# A nanobody against a bacterial PadR family transcriptional regulator

Target sequence: MRGAGPLAVLKILQEREMYGYELAEALDRRSGGVLTLGHTSLYPLLYNLEAKGLITHRSTRVANGRRRKYYGLTSDGRDWLEENEAEWAELVAAMARLGLST

Starting nanobody (VHH): QVQLVETGGGLVQAGGSLRLSCAASGNIDIIQLYGWFRQAPGKQRELVAAISNFFFTKYADSVKGRFTISRDNTKGSVYLQMNSLKPEDTAVYYCAALEKLSSGEYRIYWGRGTQVTVSS

The predicted pose of the binder on its target:
Amino acid sequence: MRGAGPLAVLKILQEREMYGYELAEALDRRSGGVLTLGHTSLYPLLYNLEAKGLITHRSTRVANGRRRKYYGLTSDGRDWLEENEAEWAELVAAMARLGLST
Amino acid sequence: QVQLVETGGGLVQAGGSLRLSCAASGNIDIIQLYGWFRQAPGKQRELVAAISNFFFTKYADSVKGRFTISRDNTKGSVYLQMNSLKPEDTAVYYCAALEKLSSGEYRIYWGRGTQVTVSS
């Protein structure tokens, strides 16, 4: 899943920190249903991203003493995202140049 | 092999809207990004908009705020929503797809184009 699931997660978290259920909803909405991830698919992806140091979580206490995991980008996650955006810019430049030659 | 087929062109009055569609088929898993180009008579073909996987888009300055590129990965379709159309938007619009080869070189695939005519 090169560039689809991980990139989408990081891009969404660039906007703000989120609970896992919010992130699942955002992935579904932004991907047009392609990345509809249930609990059994989402949490392994988050675990992998966290193991790579690209995201982190903190537990927060909400009303009635319940705790929820709240995810956000690390500095390494922001760097990884920047590198992928640079690759995008390179591809766009290549397309623009090739489109001028017939 | 990748084949691209554009639909949705036509005649529209200034200020109007059109939605172009591009159906991609064949070995589309190799495509790195899609774009829309346009070429007016006597002018050089220009990139109008480009989109990658889900979140990266690029627009020509002349269309920012008026045009929106999108894609539906489940259907292999790419769209260009064109709002607030002006006579200078009159052109043949082409869908394009870019493959990055293992050599590091690039290959571009073209549709046949669809005519958009904006009358005053």

The site on the PadR regulator is mainly a hydrophobic helical face formed by Trp88, Leu91, Val92, Met95 and Leu98. The nanobody's CDRs gather along it, CDR2 also reaches the target's N-terminal region, and framework residues cover the helix end at target Gly99 and Leu100. Numbering is sequential along each chain and follows no antibody scheme.

All structures and binding effects here are model predictions, so experiments could show something different. Each step modifies the incumbent, the best design so far.

## Step 1: Phe54Ile + Phe55Trp

In CDR2, Phe54 rests on target Ala4, and Phe55 on target Ala8 and Arg30. With both substitutions, predicted affinity rises, and the variant becomes the incumbent. Ile54 now meets target Leu7, while Trp55 lies against target Ala4 and Val34. Redistributing the loop's bulk may improve its fit to this nonpolar patch, though neither change is tested alone.

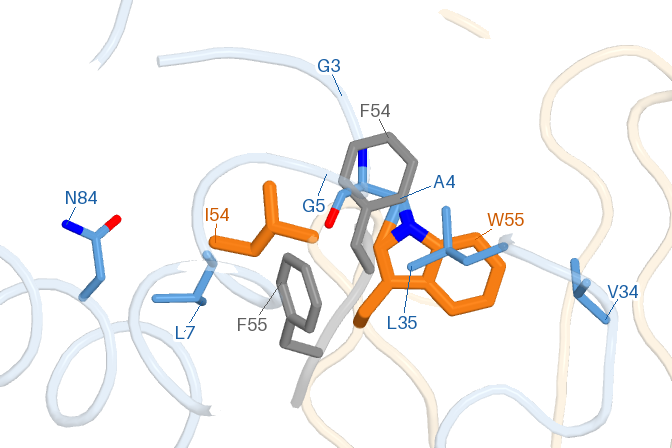
Phe54Ile + Phe55Trp near target Ala4, Leu7 and Val34, with old side chains gray, new ones orange and target residues blue. These views use one predicted model apiece and draw its polar contacts as dashes; only those that persist from model to model count as bonds in the text.

## Step 2: Lys58Glu

Lys58 of CDR2 lies along target Trp88 and Val92. Reversing its charge leaves predicted affinity about the same, and the incumbent stays. Glu58 keeps only the Val92 contact, and binder Tyr106 loses a hydrogen bond to target Glu90. The sign of the charge at position 58 seems to matter little.

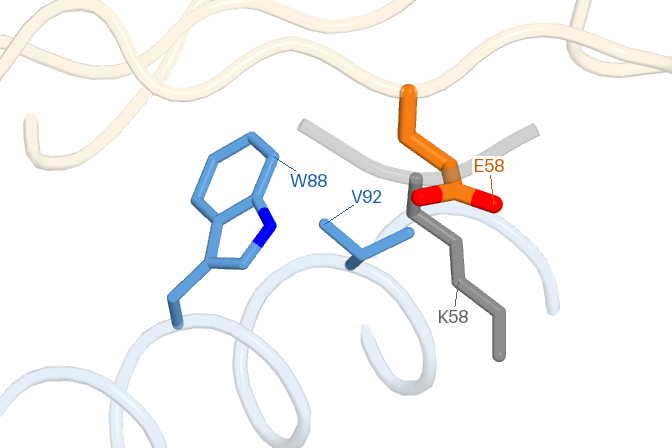
Lys58Glu beside target Trp88 and Val92.

## Step 3: Gly35Arg + Ser52Gly + Ile54Phe + Thr57Ser

Gly35 of CDR1 grazes target Met95. In CDR2, Ser52 contacts target Trp88, Thr57 brushes it, and Ile54 meets target Leu7. The variant is a far poorer predicted binder and is dropped. It has no reliably modelled complex, so contacts cannot explain the loss. One possibility is that a long, charged arginine fits badly beside Met95.

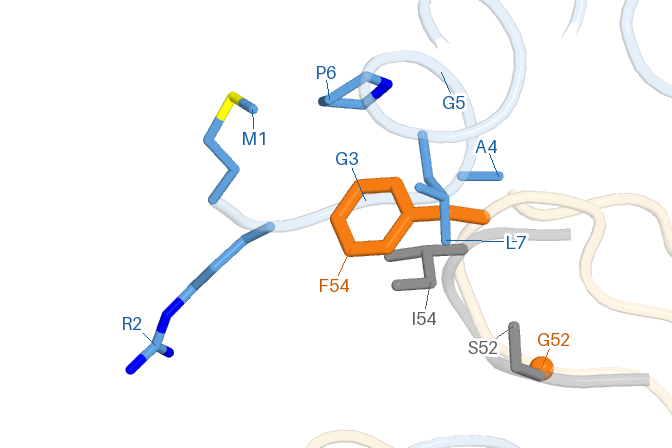
Ile54Phe and Ser52Gly overlaid on the earlier pose, with target Met1 through Leu7.

## Step 4: Ala96Asp

Binder Ala96, at the base of CDR3, makes only glancing contact with target Met95. The predicted effect is neutral, so alanine stays. Asp96 sits against Met95, and binder Trp55 picks up target Pro6. The cost of placing a carboxylate by a nonpolar side chain may cancel the added packing.

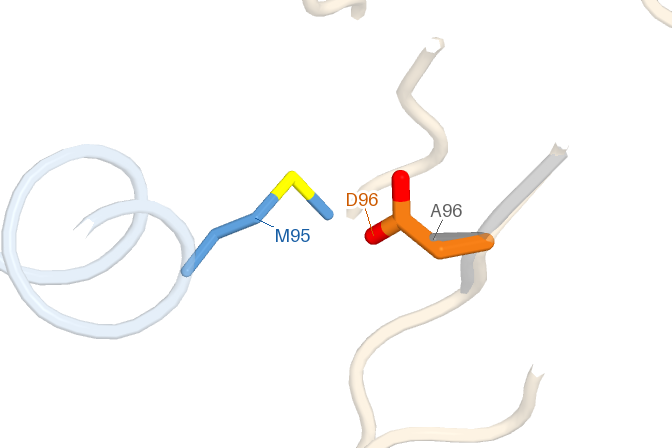
Binder Ala96Asp beside target Met95.

## Step 5: Ser52Asp + Ile54Leu + Ala97Ser + Leu98Tyr

Binder Ser52 and Ile54 touch target Trp88 and Leu7, respectively. In CDR3, Ala97 skims target Met95, and Leu98 rests on target Leu91 and Met95. Predicted affinity falls sharply, and the incumbent stands. No dependable pose emerges. Charge beside Trp88 or extra bulk against the helix could be responsible, but the substitutions cannot be separated.

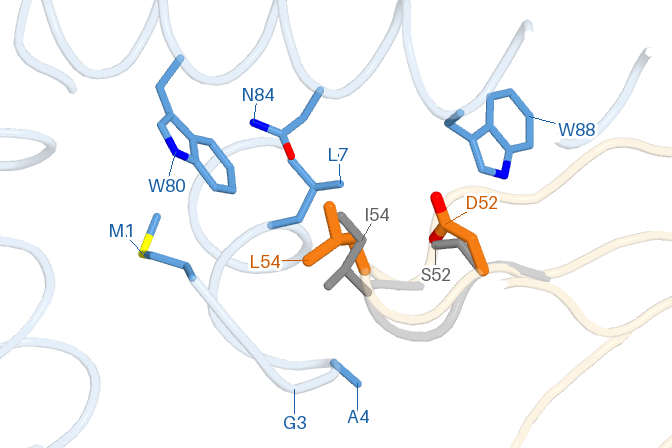
Ile54Leu and Ser52Asp overlaid on the earlier pose, near target Leu7, Trp80, Asn84 and Trp88.

## Step 6: Leu33Ala + Ser52Asn + Tyr106Phe + Ile108Leu

Leu33 of CDR1 touches target Leu91, Val92 and Met95, and binder Ser52 touches target Trp88. In CDR3, Tyr106 hydrogen-bonds to target Glu90 and lies on Leu91 and Ala94, while Ile108 meets target Leu98. This variant is expected to be a much stronger binder, and all four substitutions carry forward.

Ala33 barely reaches the target. Asn52, Phe106 and Leu108 keep their predecessors' partners, although Phe106 cannot make the hydrogen bond. Target Trp88 gains packing from binder Ala50 and a hydrogen bond from the backbone of binder Thr57. A smaller residue 33 may let CDR2 settle around the indole, but the credit belongs to the set.

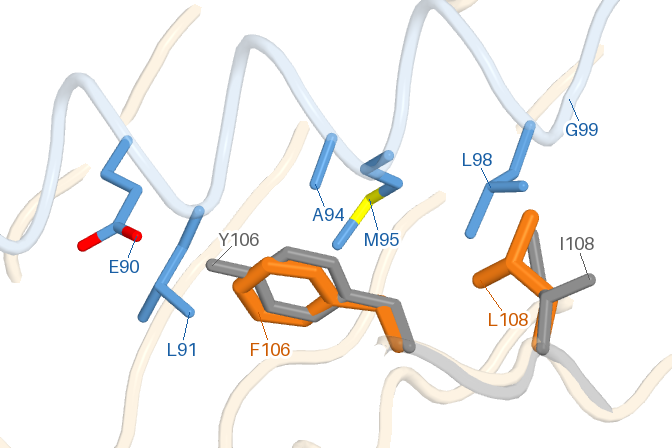
Tyr106Phe and Ile108Leu with target Glu90, Leu91, Ala94 and Leu98.

## Step 7: Ile54Phe + Trp55Asp + Phe56Met + Phe106Tyr

In the incumbent, Ile54 contacts target Trp80 and Asn84, and Trp55 covers target Gly3 and Ala4. Phe56 sits among target Leu7, Asn84, Glu85 and Trp88, and Phe106 on target Glu90, Leu91 and Ala94. The predicted effect is negative, and the set is discarded.

Phe54 meets target Met1, Leu7 and Trp80, Asp55 keeps only Ala4, Met56 retains the same neighbours, and Tyr106 loses Glu90. Binder Thr57 also loses its hydrogen bond, suggesting a less settled CDR2 without identifying the cause.

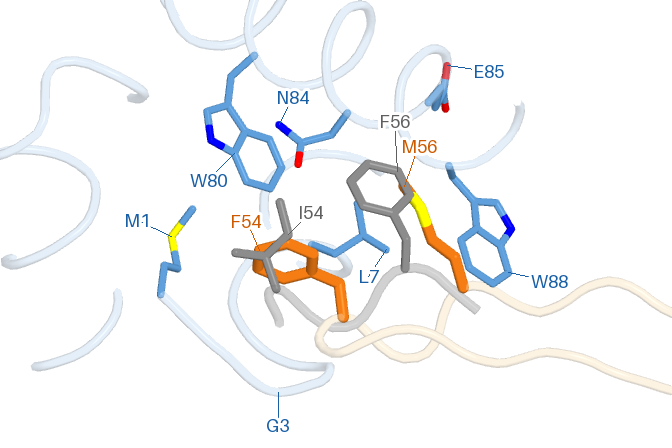
Phe56Met and Ile54Phe among target Met1, Leu7, Trp80, Asn84 and Trp88.

## Step 8: Asn52Val

Asn52 of CDR2 lies against target Trp88. Valine makes a poorer predicted binder, so asparagine remains. Val52 still touches Trp88, but the pose shifts: binder Ala50 moves from Trp88 to target Val92, and binder Ile54 leaves target Trp80 and Asn84. Valine's branching close to the backbone, or its lack of a polar group, may alter how the loop sits.

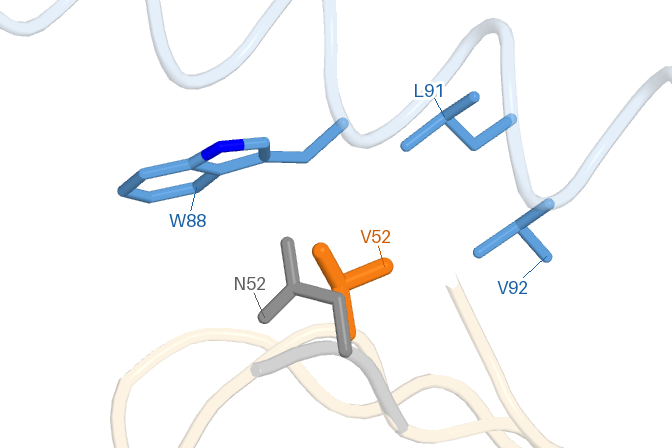
Asn52Val with target Trp88, Leu91 and Val92.

## Step 9: Ile51Tyr + Leu108Met

Ile51 of CDR2 is just within reach of target Trp88, and Leu108 of CDR3 contacts target Leu98. Predicted affinity falls, and neither substitution is kept. Tyr51 stays peripheral, while Met108 adds target Met95, which binder Leu47 loses. Binder Trp55 trades target Ala4 for Pro6 and Trp80. These mixed changes offer no clear explanation.

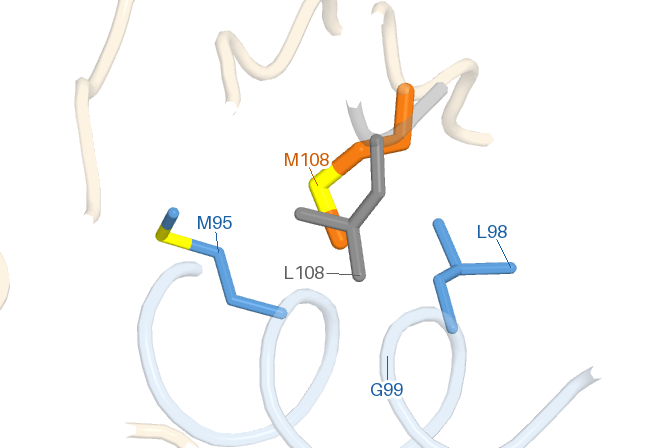
Leu108Met beside target Met95, Leu98 and Gly99.

## Step 10: Ala33Phe + Tyr34Val + Asn52Thr + Phe56Glu

In CDR1, Ala33 grazes target Trp88 and Met95, and Tyr34 grazes Met95. Binder Asn52 and Phe56 both touch Trp88, with Phe56 also against target Leu7, Asn84 and Glu85. The variant is expected to be a far weaker binder and is set aside. It cannot be placed with confidence. Crowding at position 33 and repulsion between binder Glu56 and target Glu85 are plausible causes.

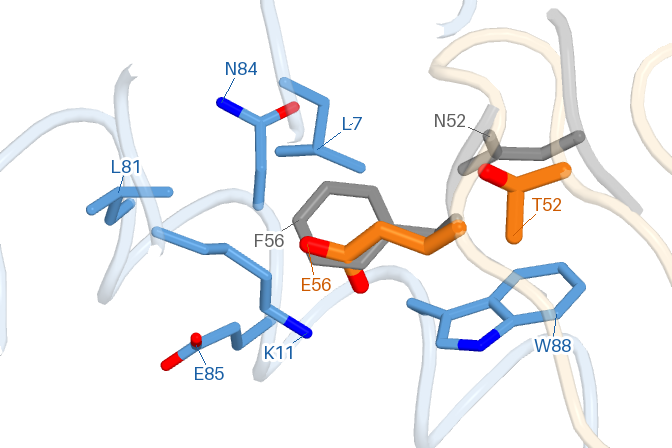
Phe56Glu and Asn52Thr overlaid on the earlier pose, near target Leu7, Asn84, Glu85 and Trp88.

## Step 11: Ala33Arg + Leu98Val

Binder Ala33 lightly contacts target Trp88 and Met95, while binder Leu98 covers target Leu91 and Met95. The predicted effect is strongly negative, leaving the incumbent in place. There is no trustworthy pose to inspect. Arginine may force bulk and charge into the hydrophobic centre, and the shorter valine may give up packing.

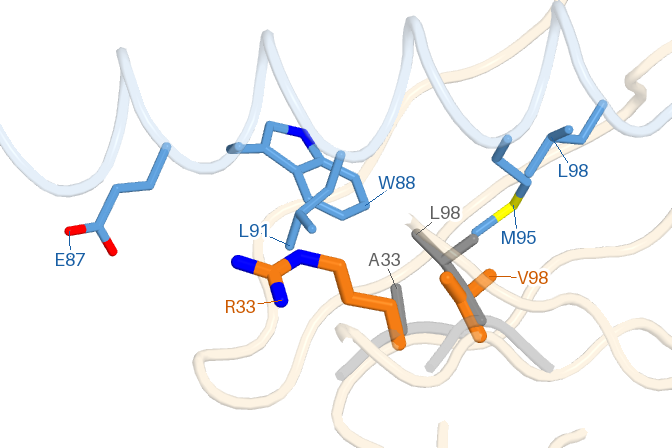
Binder Ala33Arg + Leu98Val overlaid on the earlier pose, with target Trp88, Leu91 and Met95.

## Step 12: Ile54Phe + Phe56Met

This CDR2 pair repeats part of step 7. Ile54 starts against target Trp80 and Asn84, and Phe56 against target Leu7, Asn84, Glu85 and Trp88. The result is a poorer predicted binder and is not adopted. Met56 preserves its position's contacts, whereas Phe54 touches only target Met1, which points tentatively to position 54. Binder Gln32 also loses target Leu91.

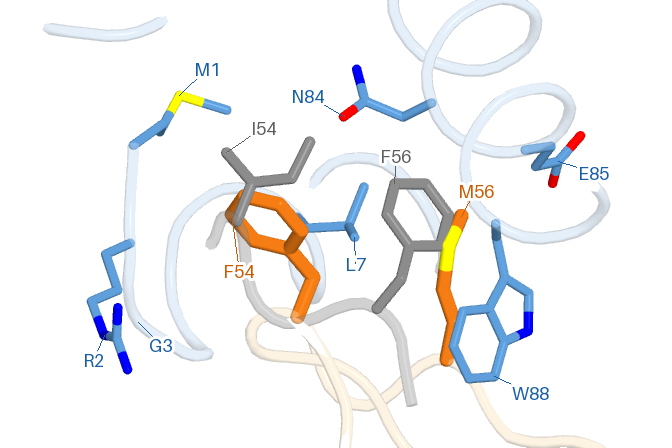
Ile54Phe + Phe56Met with target Met1, Leu7, Asn84, Glu85 and Trp88.

## Step 13: Ile54Phe + Phe106Tyr

Binder Ile54, on target Trp80 and Asn84, now changes together with Phe106, which lies on target Glu90, Leu91 and Ala94. Predicted affinity falls, and the incumbent holds. Phe54 loses Asn84, Tyr106 loses Glu90, and binder Gln32 again leaves Leu91. Phe54 is common to steps 7, 12 and 13, so its ring is the likelier problem, and the tyrosine's own effect remains unresolved.

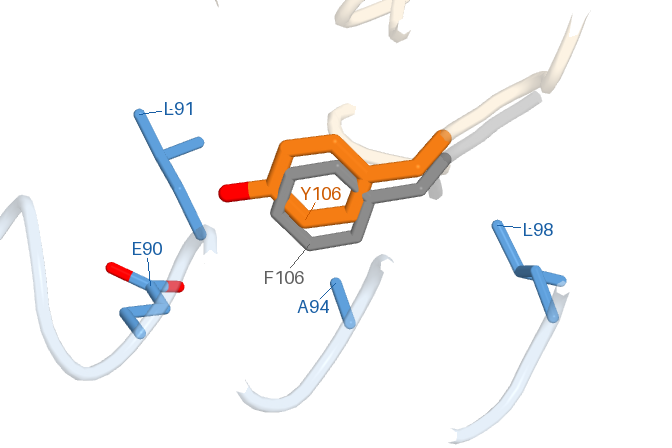
Phe106Tyr beside target Glu90, Leu91, Ala94 and Leu98.

## Step 14: Phe56Met

Binder Phe56, surrounded by target Leu7, Asn84, Glu85 and Trp88, changes alone. The variant is a better predicted binder and becomes the incumbent. Met56 keeps the same partners, and binder Ala33 now rests more fully on Trp88. A flexible thioether may fit this recess better than a rigid ring. Because step 12 differs from this variant only by Ile54Phe, its predicted loss can be assigned to that substitution.

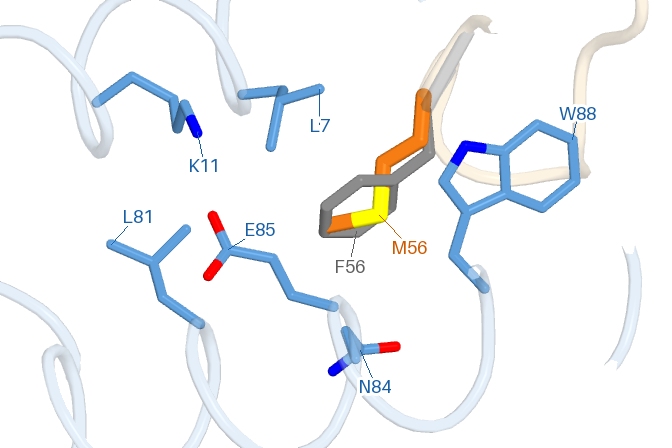
Phe56Met among target Leu7, Asn84, Glu85 and Trp88.

## Step 15: Gln32Pro + Ala50Leu + Thr57Leu + Leu98Ile

Gln32 of CDR1 brushes target Glu87 and Leu91. In CDR2, Ala50 touches target Trp88 and Met95, and the Thr57 backbone hydrogen-bonds to Trp88. Binder Leu98 lies on target Leu91 and Met95. The combination is expected to be a weaker binder and is dropped.

Leu50 additionally reaches target Leu91 and Val92, and Ile98 keeps its partners, but Pro32 makes no lasting contact. The hydrogen bond at position 57 disappears, as does the one from binder Arg45 to the target Gly99 backbone. Extra nonpolar contact apparently does not repay these losses.

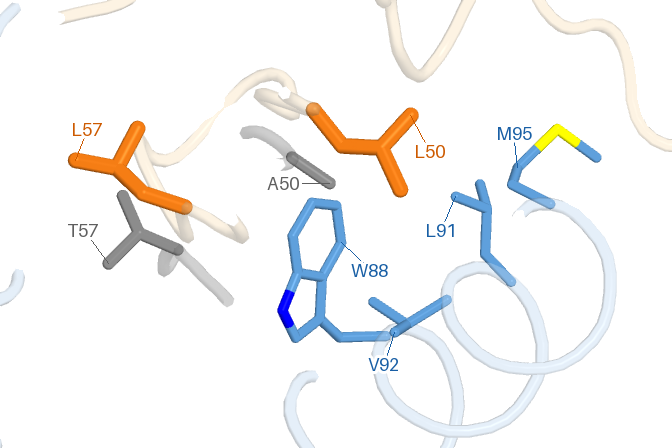
Ala50Leu and Thr57Leu with target Trp88, Leu91, Val92 and Met95.

## Step 16: Tyr34Asn + Asn53Gly

Tyr34 of CDR1 only skims target Met95, as Asn53 of CDR2 does target Met1. The predicted effect is negative, so both original residues stay. Asn34 remains marginal, Gly53 has no stable partner, and binder Ala33 and Lys58 lose their packing against target Trp88. The replaced residues may help indirectly, by holding the loops in shape.

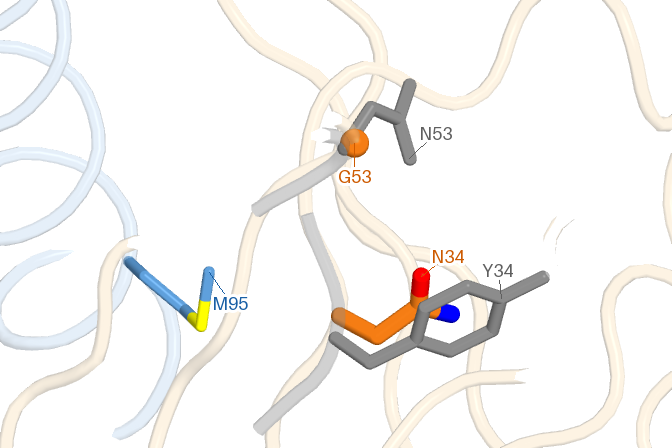
Tyr34Asn + Asn53Gly with target Met95.

## The resulting design

The best design comes from step 14 and carries Leu33Ala + Ser52Asn + Phe54Ile + Phe55Trp + Phe56Met + Tyr106Phe + Ile108Leu. It is a far better predicted binder than the starting nanobody, and its interface is modelled with confidence.

Final sequence: QVQLVETGGGLVQAGGSLRLSCAASGNIDIIQAYGWFRQAPGKQRELVAAINNIWMTKYADSVKGRFTISRDNTKGSVYLQMNSLKPEDTAVYYCAALEKLSSGEFRLYWGRGTQVTVSS

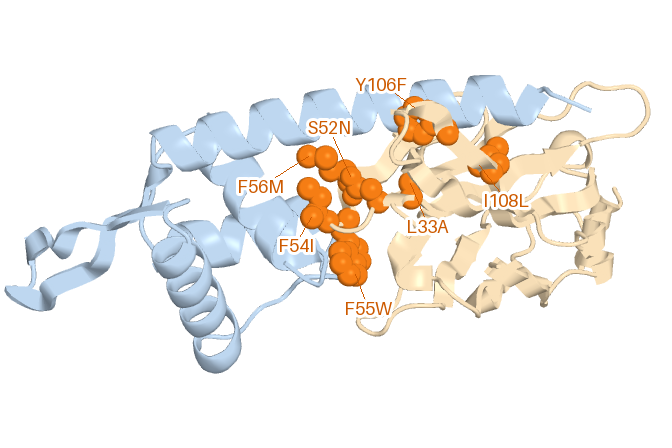
The whole final complex, with the target pale blue, the binder pale orange and side chains that differ from the start as orange spheres.

## What this target wants

The predictions favor a close fit around target Trp88, supplied by binder Ala33, Ala50, Asn52, Met56 and Lys58, plus the Thr57 backbone hydrogen bond. The clearest preferences are asparagine over valine at 52, methionine over phenylalanine at 56, and isoleucine over phenylalanine at 54, facing target Trp80 and Asn84. Position 58 tolerates either charge. Small residues at 33 and 50, and Trp55 over the target's N-terminus, are supported only by combined substitutions.

Farther along the helix, the favored design covers target Leu91, Ala94, Met95 and Leu98 with nonpolar binder side chains: Phe37, Leu47, Leu98, Phe106 and Leu108. Polar links sit at the edges, where binder Lys100 forms a salt bridge with target Glu90 and binder Arg45 hydrogen-bonds to the backbone of target Gly99 and Ser101.

The predictions argue against combinations that bring charge and bulk into the centre, since every large loss includes a new charge at binder position 33, 35, 52 or 56. They also disfavor gaining hydrophobic contact at the expense of the existing backbone hydrogen bonds.